Mutating an antibody Fv against a RelE/ParE family toxin

A lone tryptophan sits on a strand of this target, beside a helix that begins with a lysine and an arginine. Together they mark the site under study on a type II toxin-antitoxin system RelE/ParE family toxin from Chitinophagaceae. All structures and binding outcomes here come from computation, and none has been measured.

Target sequence: MIVRWSKRAQSELQLAYDYIKLDSSQNAEKVKDKLISRTETLAAFPEIYPLDKYKINNRGRYRAFVLYHYRISYKVMKDAVLIVRLRHTSMSPLSY

Starting Fv: VH: EVQLVESGAEVKKPGSSVKVSCKASGGSISDNDFTWVRQAPGQGLEWVGGFDPEDGTANYAQKFQGRVTITADESTSTAYMELTSLTSEDTAVYYCARDPDEEEDGKVPWGQGTLVTVSS VL: DIQLTQSPSSLSASVGDRVTITCQASQDFLWSLNWYQQKPGKAPNLLIYDTKFLQTGVPSRFRGSGSGTDFTFTISSLQPEDIATYYCQQDSIYSSTFGQGTRLEIK

Numbering is sequential along each chain rather than by an antibody scheme. Binder residues are marked VH or VL, and the rest are the target's. Each mutant is made from and compared with the incumbent, the best design so far.

What does VL Ser92 to Gly do in CDR-L3?

Result: A predicted loss. The serine only brushes target Lys7 and Ser11, and the mutant cannot be placed reliably on the target. Glycine may loosen a loop whose neighboring residues make closer contacts.

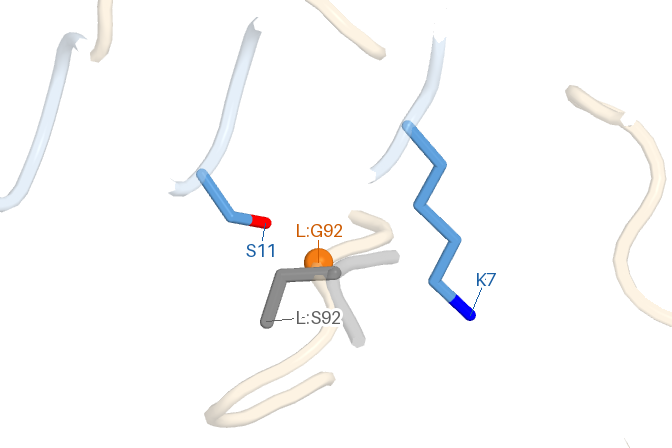
VL Ser92 to Gly, with the old side chain in gray, the new residue in orange, and target Lys7 and Ser11 in blue. These views use one predicted model apiece and draw its polar contacts as dashes; a bond that most other predictions lack is treated as absent in the text.

How does VL Phe29 to Tyr fare in CDR-L1?

Result: It is predicted to bind worse. The phenylalanine grazes target Gln14, while the mutant's placement is uncertain. The added hydroxyl may be unwelcome at a position suited to nonpolar side chains.

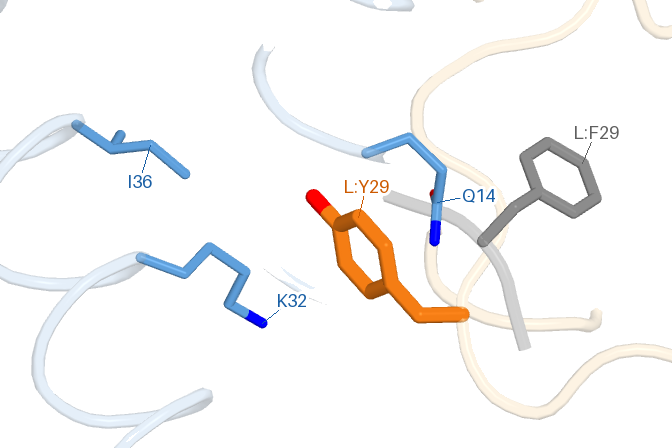
VL Phe29 to Tyr, with target Gln14, Lys32 and Ile36.

What comes of removing a charge in CDR-L3, with VL Asp91 to Asn?

Result: The prediction is a loss. The aspartate lies against target Lys7 and forms a salt bridge with it. No dependable structure emerges for the mutant, but a neutral amide cannot keep that charge pairing, which is the likely cost.

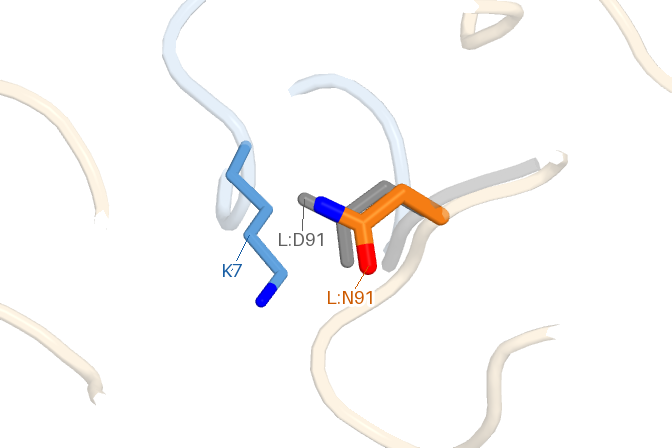
VL Asp91 to Asn, beside target Lys7.

Does VL Ser32 to Thr, in CDR-L1, make a difference?

Result: Predicted binding is about the same, so serine stays. Its backbone and side-chain hydrogen bonds to target Gln10 give way to packing against that residue, perhaps an even trade.

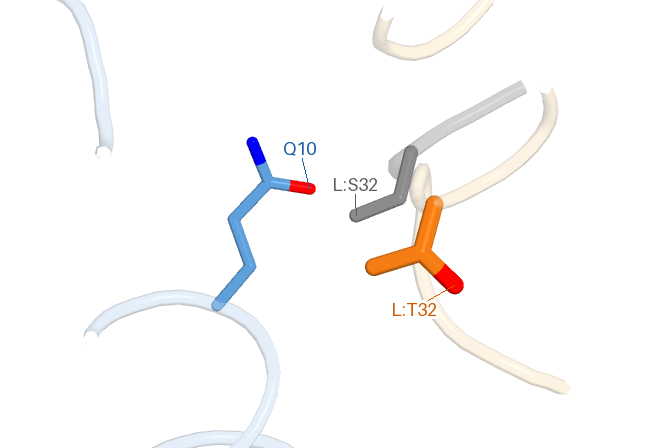
VL Ser32 to Thr, beside target Gln10.

What about VL Ile93 to Arg in CDR-L3?

Result: This mutant is predicted to bind worse. The isoleucine rests against target Lys7, Arg8 and Ser11, with a backbone hydrogen bond to Ser11. The mutant's binding mode is unresolved, though a positive charge beside these basic residues would plausibly be repelled.

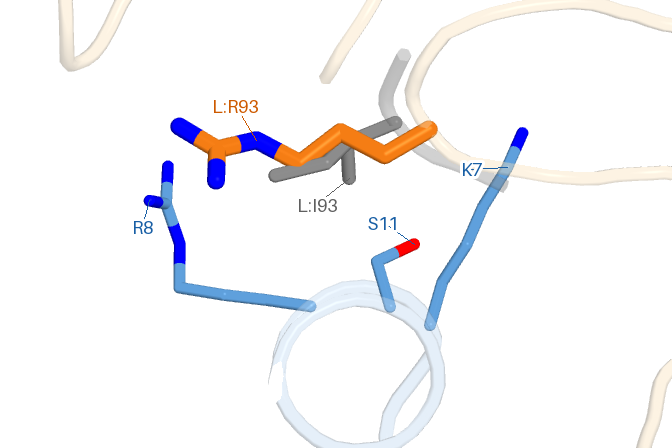
VL Ile93 to Arg, with target Lys7, Arg8 and Ser11.

How does CDR-L1 respond to VL Phe29 to Ile?

Result: A predicted gain, and the mutant becomes the incumbent. Either side chain only grazes target Gln14. Elsewhere, packing is lost between VH Glu54 and Arg8 and between VH Glu102 and Leu82, as is the VL Ser32 backbone hydrogen bond to Gln10. These contacts do not explain the gain; a smaller nonpolar residue may seat the loop better.

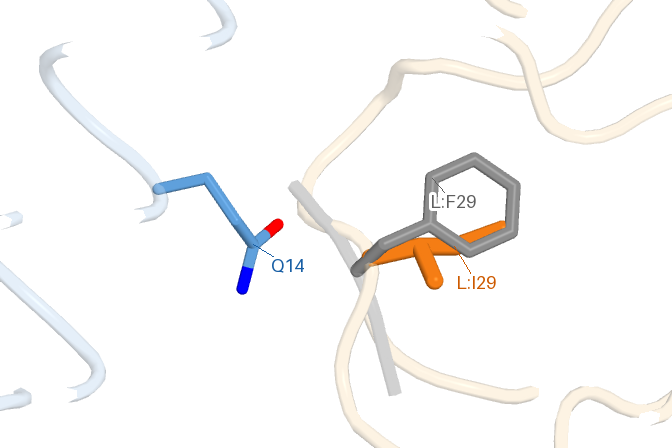
VL Phe29 to Ile, beside target Gln14.

What happens with VH Glu102 to Pro in CDR-H3?

Result: There is little predicted change, and glutamate is kept. It contacts target Ser6 and hydrogen-bonds through its backbone to Arg4 and through its side chain to the Lys7 backbone. Proline gives up those bonds but lies against Ser6 and Leu82, which may compensate.

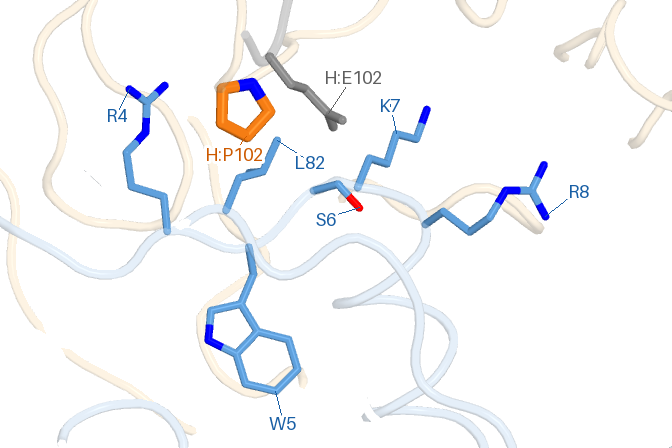
VH Glu102 to Pro, with target Arg4 through Arg8 and Leu82.

What does VL Ser92 to Thr bring to CDR-L3?

Result: A predicted tie, leaving the incumbent in place. Threonine sits more firmly against target Ser11 than serine does, and VH Glu54 regains its packing with Arg8, without evident benefit.

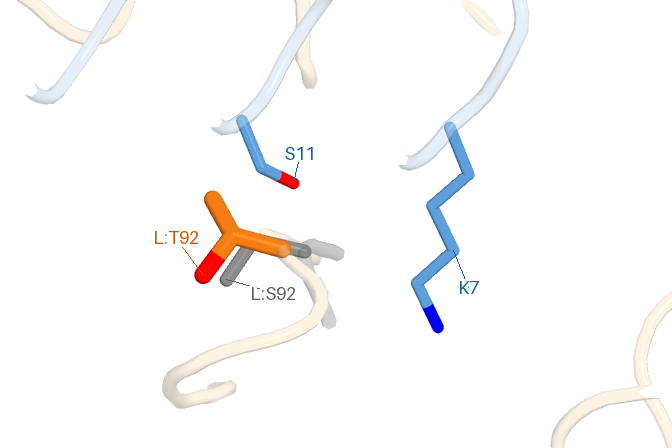
VL Ser92 to Thr, with target Lys7 and Ser11.

In the same loop, how does VL Tyr94 to Asp turn out?

Result: It is a predicted loss. The tyrosine covers target Ser11 and Leu15, and the mutant yields no trustworthy complex. A short, charged side chain is probably a poor replacement for a ring lying on leucine.

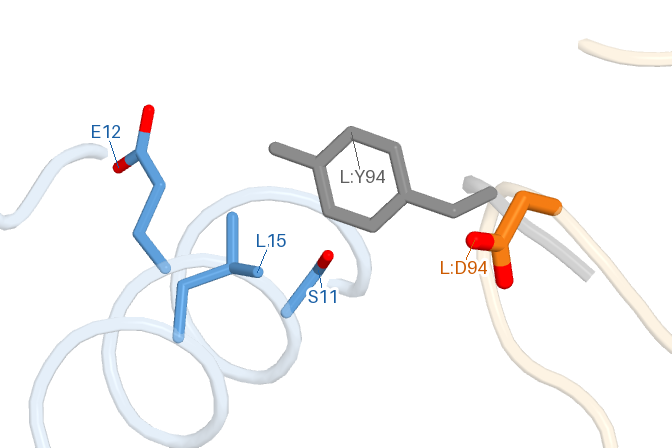
VL Tyr94 to Asp, with target Ser11, Glu12 and Leu15.

What follows from VH Asp55 to Glu in CDR-H2?

Result: Predicted binding stays about level, and the mutation is not kept. The charge is unchanged, and neither residue makes lasting contact with the target.

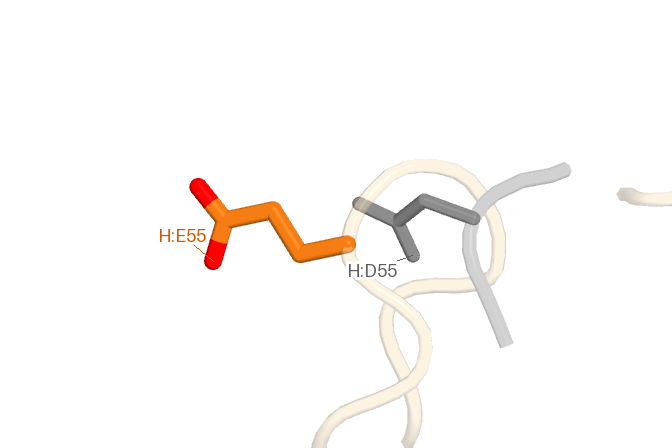
VH Asp55 to Glu, with no target residue near enough to draw.

What if a polar amide enters CDR-L1, through VL Ile29 to Gln?

Result: The design is predicted to bind worse. The faint contact with target Gln14 persists while others shift. VL Asp28 trades packing with Tyr17 for a salt bridge to Lys21, and the VL Leu30 backbone gains a hydrogen bond to Gln14. VH Glu102 picks up Leu82 but loses its Ser6 contact and its bond to the Lys7 backbone. Taken with tyrosine and phenylalanine, this suggests that VL position 29 prefers a compact, nonpolar side chain.

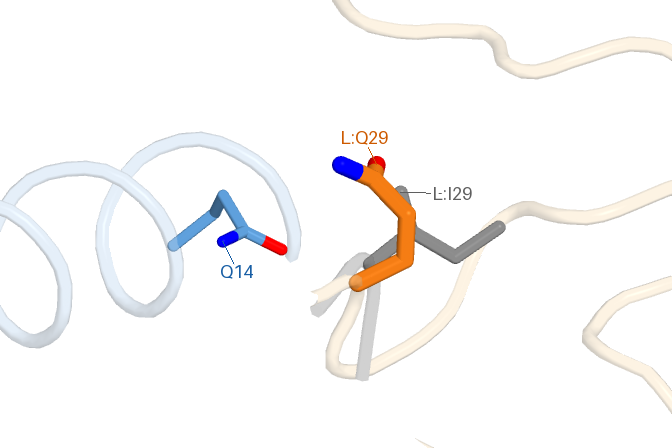
VL Ile29 to Gln, beside target Gln14.

What is the effect of VH Asp33 to Ile in CDR-H1?

Result: It is predicted to bind better and is carried forward. A glancing contact with target Lys7 becomes an equally light one with Arg8. VH Glu54 settles against Arg8, and VH Glu102 exchanges its hydrogen bonds to Arg4 and Lys7 for a salt bridge with Arg85. Since the new residue has so little contact, the benefit may be indirect.

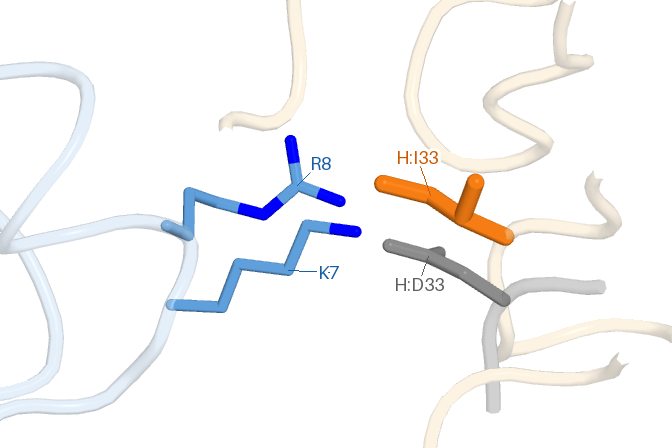
VH Asp33 to Ile, with target Lys7 and Arg8.

How does VH Glu102 to Pro behave on this incumbent?

Result: A predicted loss. The salt bridge with target Arg85 disappears, and proline only skims Ser6 and Leu82. The closer packing that may have compensated before is missing, so the surrounding design seems to matter.

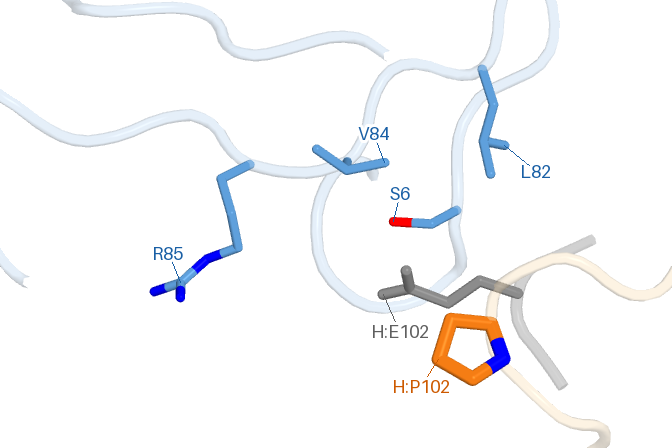
VH Glu102 to Pro, with target Ser6, Leu82, Val84 and Arg85.

What does VL Asp28 to His do in CDR-L1?

Result: The mutant is predicted to bind worse. Histidine keeps the backbone hydrogen bond to target Gln14 and the bonding and packing with Tyr17, while removing a negative charge near Glu29. VL Leu30 gains a backbone bond to Gln14, and VL Ser92 gains contact with Ser11. These changes look favorable and do not explain the loss, although the vanished salt bridge from VH Glu102 to Arg85 might contribute.

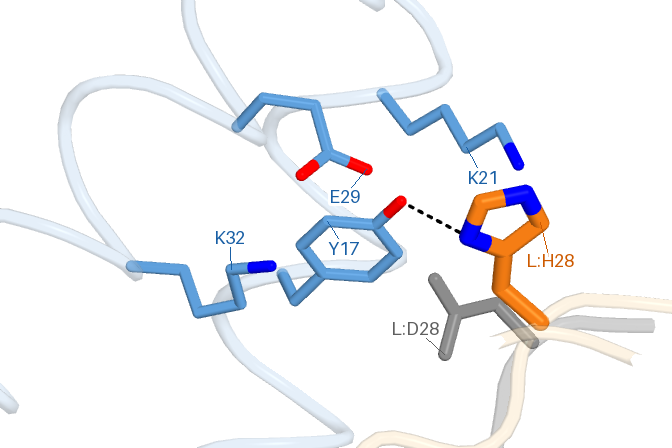
VL Asp28 to His, with target Tyr17, Lys21, Glu29 and Lys32.

And VH Pro100 to Arg, in CDR-H3?

Result: A predicted gain makes this the new incumbent. Proline has no stable target contact, and arginine lands near target Arg4, a like-charge pairing that cannot itself explain the gain. VH Glu102 leaves Arg85 and recovers its hydrogen bonds to Arg4 and the Lys7 backbone. Removing proline may free the loop to fit better.

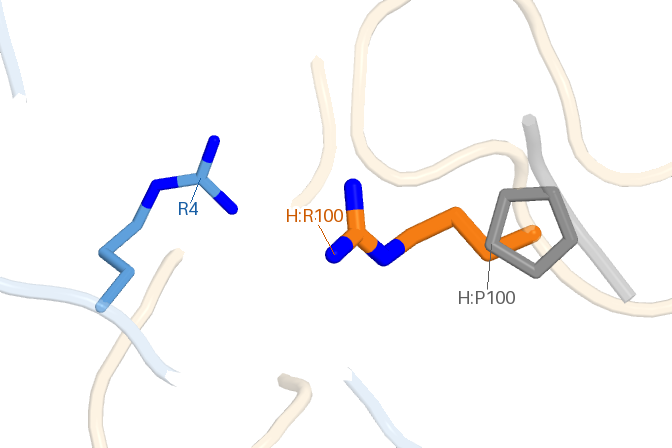
VH Pro100 to Arg, beside target Arg4.

How does the present incumbent take VL Asp91 to Asn?

Result: Once more it is predicted to bind worse. Asparagine stays against target Lys7 and hydrogen-bonds to it, and the VL Ser92 backbone adds a bond to that lysine. Neutral bonds apparently cannot stand in for the salt bridge.

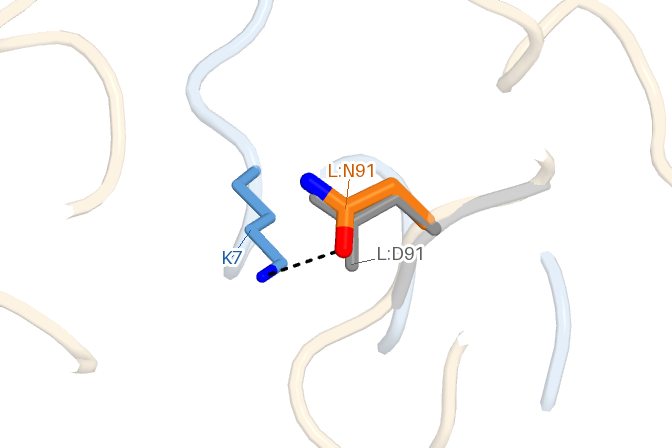
VL Asp91 to Asn, with target Lys7.

What happens when CDR-L3 receives VL Ile93 to Thr?

Result: The outcome is a predicted loss. Threonine retains the contacts with target Lys7, Arg8 and Ser11 and adds a side-chain hydrogen bond to Ser11, but VH Glu102 loses its bonds to Arg4 and Lys7. With arginine also disfavored, a nonpolar side chain seems to suit this position.

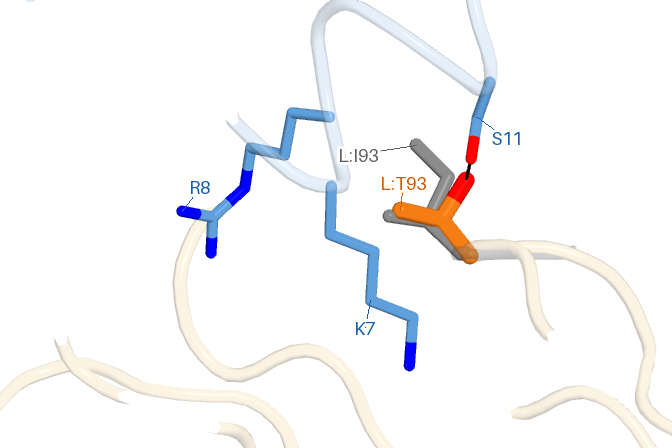
VL Ile93 to Thr, with target Lys7, Arg8 and Ser11.

What does a smaller ring do in CDR-L1, with VL Trp31 to Phe?

Result: It is predicted to bind better and is kept. Phenylalanine still nestles against target Trp5, Gln10 and Ile36, giving up the Leu13 contact and a hydrogen bond to Gln10. Framework residue VL Tyr49 now meets Arg4, while VH Glu54 loses packing with Arg8 and a salt bridge with Arg85. The smaller ring may let VL settle closer to the target's strand.

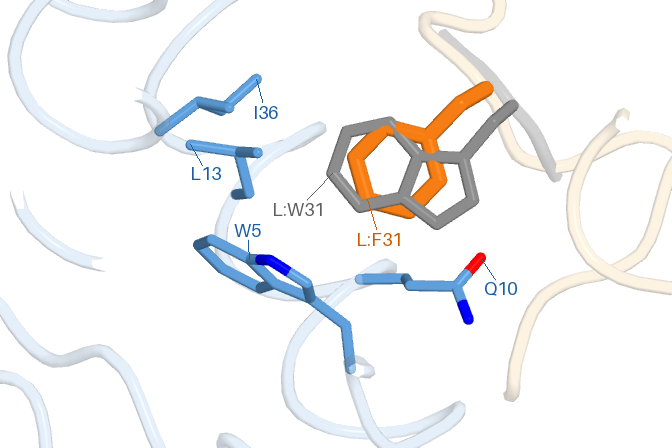
VL Trp31 to Phe, with target Trp5, Gln10, Leu13 and Ile36.

The best design overall combines VH Asp33 to Ile, VH Pro100 to Arg, VL Phe29 to Ile and VL Trp31 to Phe. It is predicted to bind far better than the start, and its interface is modelled with confidence.

Final Fv: VH: EVQLVESGAEVKKPGSSVKVSCKASGGSISDNIFTWVRQAPGQGLEWVGGFDPEDGTANYAQKFQGRVTITADESTSTAYMELTSLTSEDTAVYYCARDRDEEEDGKVPWGQGTLVTVSS VL: DIQLTQSPSSLSASVGDRVTITCQASQDILFSLNWYQQKPGKAPNLLIYDTKFLQTGVPSRFRGSGSGTDFTFTISSLQPEDIATYYCQQDSIYSSTFGQGTRLEIK

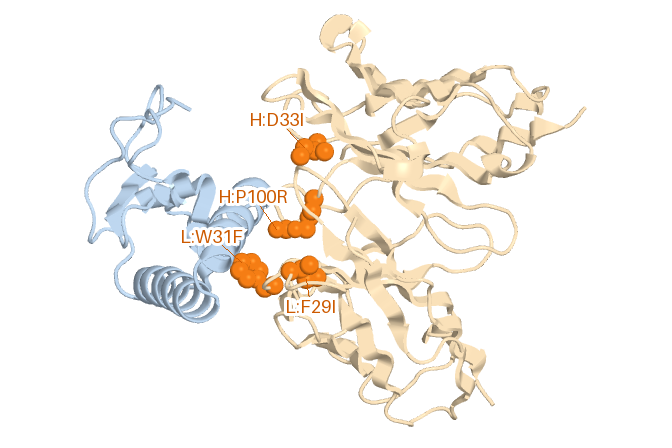
The whole final complex, with the target in pale blue, the binder in pale orange and the side chains that differ from the start as orange spheres.

What, then, does this target want from a binder?

The predictions favor acidic partners for several of its basic residues: VL Asp91 and VH Asp99 for Lys7, VH Asp52 and VH Glu54 for Arg8, and VH Glu103 for Lys75. Of these, only VL Asp91 is tested directly. They also favor nonpolar or aromatic cover along the helix, with VL Ile93 over Lys7, Arg8 and Ser11, VL Tyr94 over Leu15, and VL Phe31 against Trp5, Gln10 and Ile36. VL Leu30 extends that cover to Leu13 and Tyr17, while VL Asp28, VL Ser32, VL Asp50 and VH Glu102 supply hydrogen bonds.

Where contact is light, the predictions prefer isoleucine at VL 29 and VH 33, and arginine over proline at VH 100, possibly for loop shape. They argue against neutralizing VL Asp91, polar replacements at VL 29 or VL 93, aspartate at VL 94, glycine at VL 92 and histidine at VL 28. Proline at VH 102 is at best neutral for predicted binding.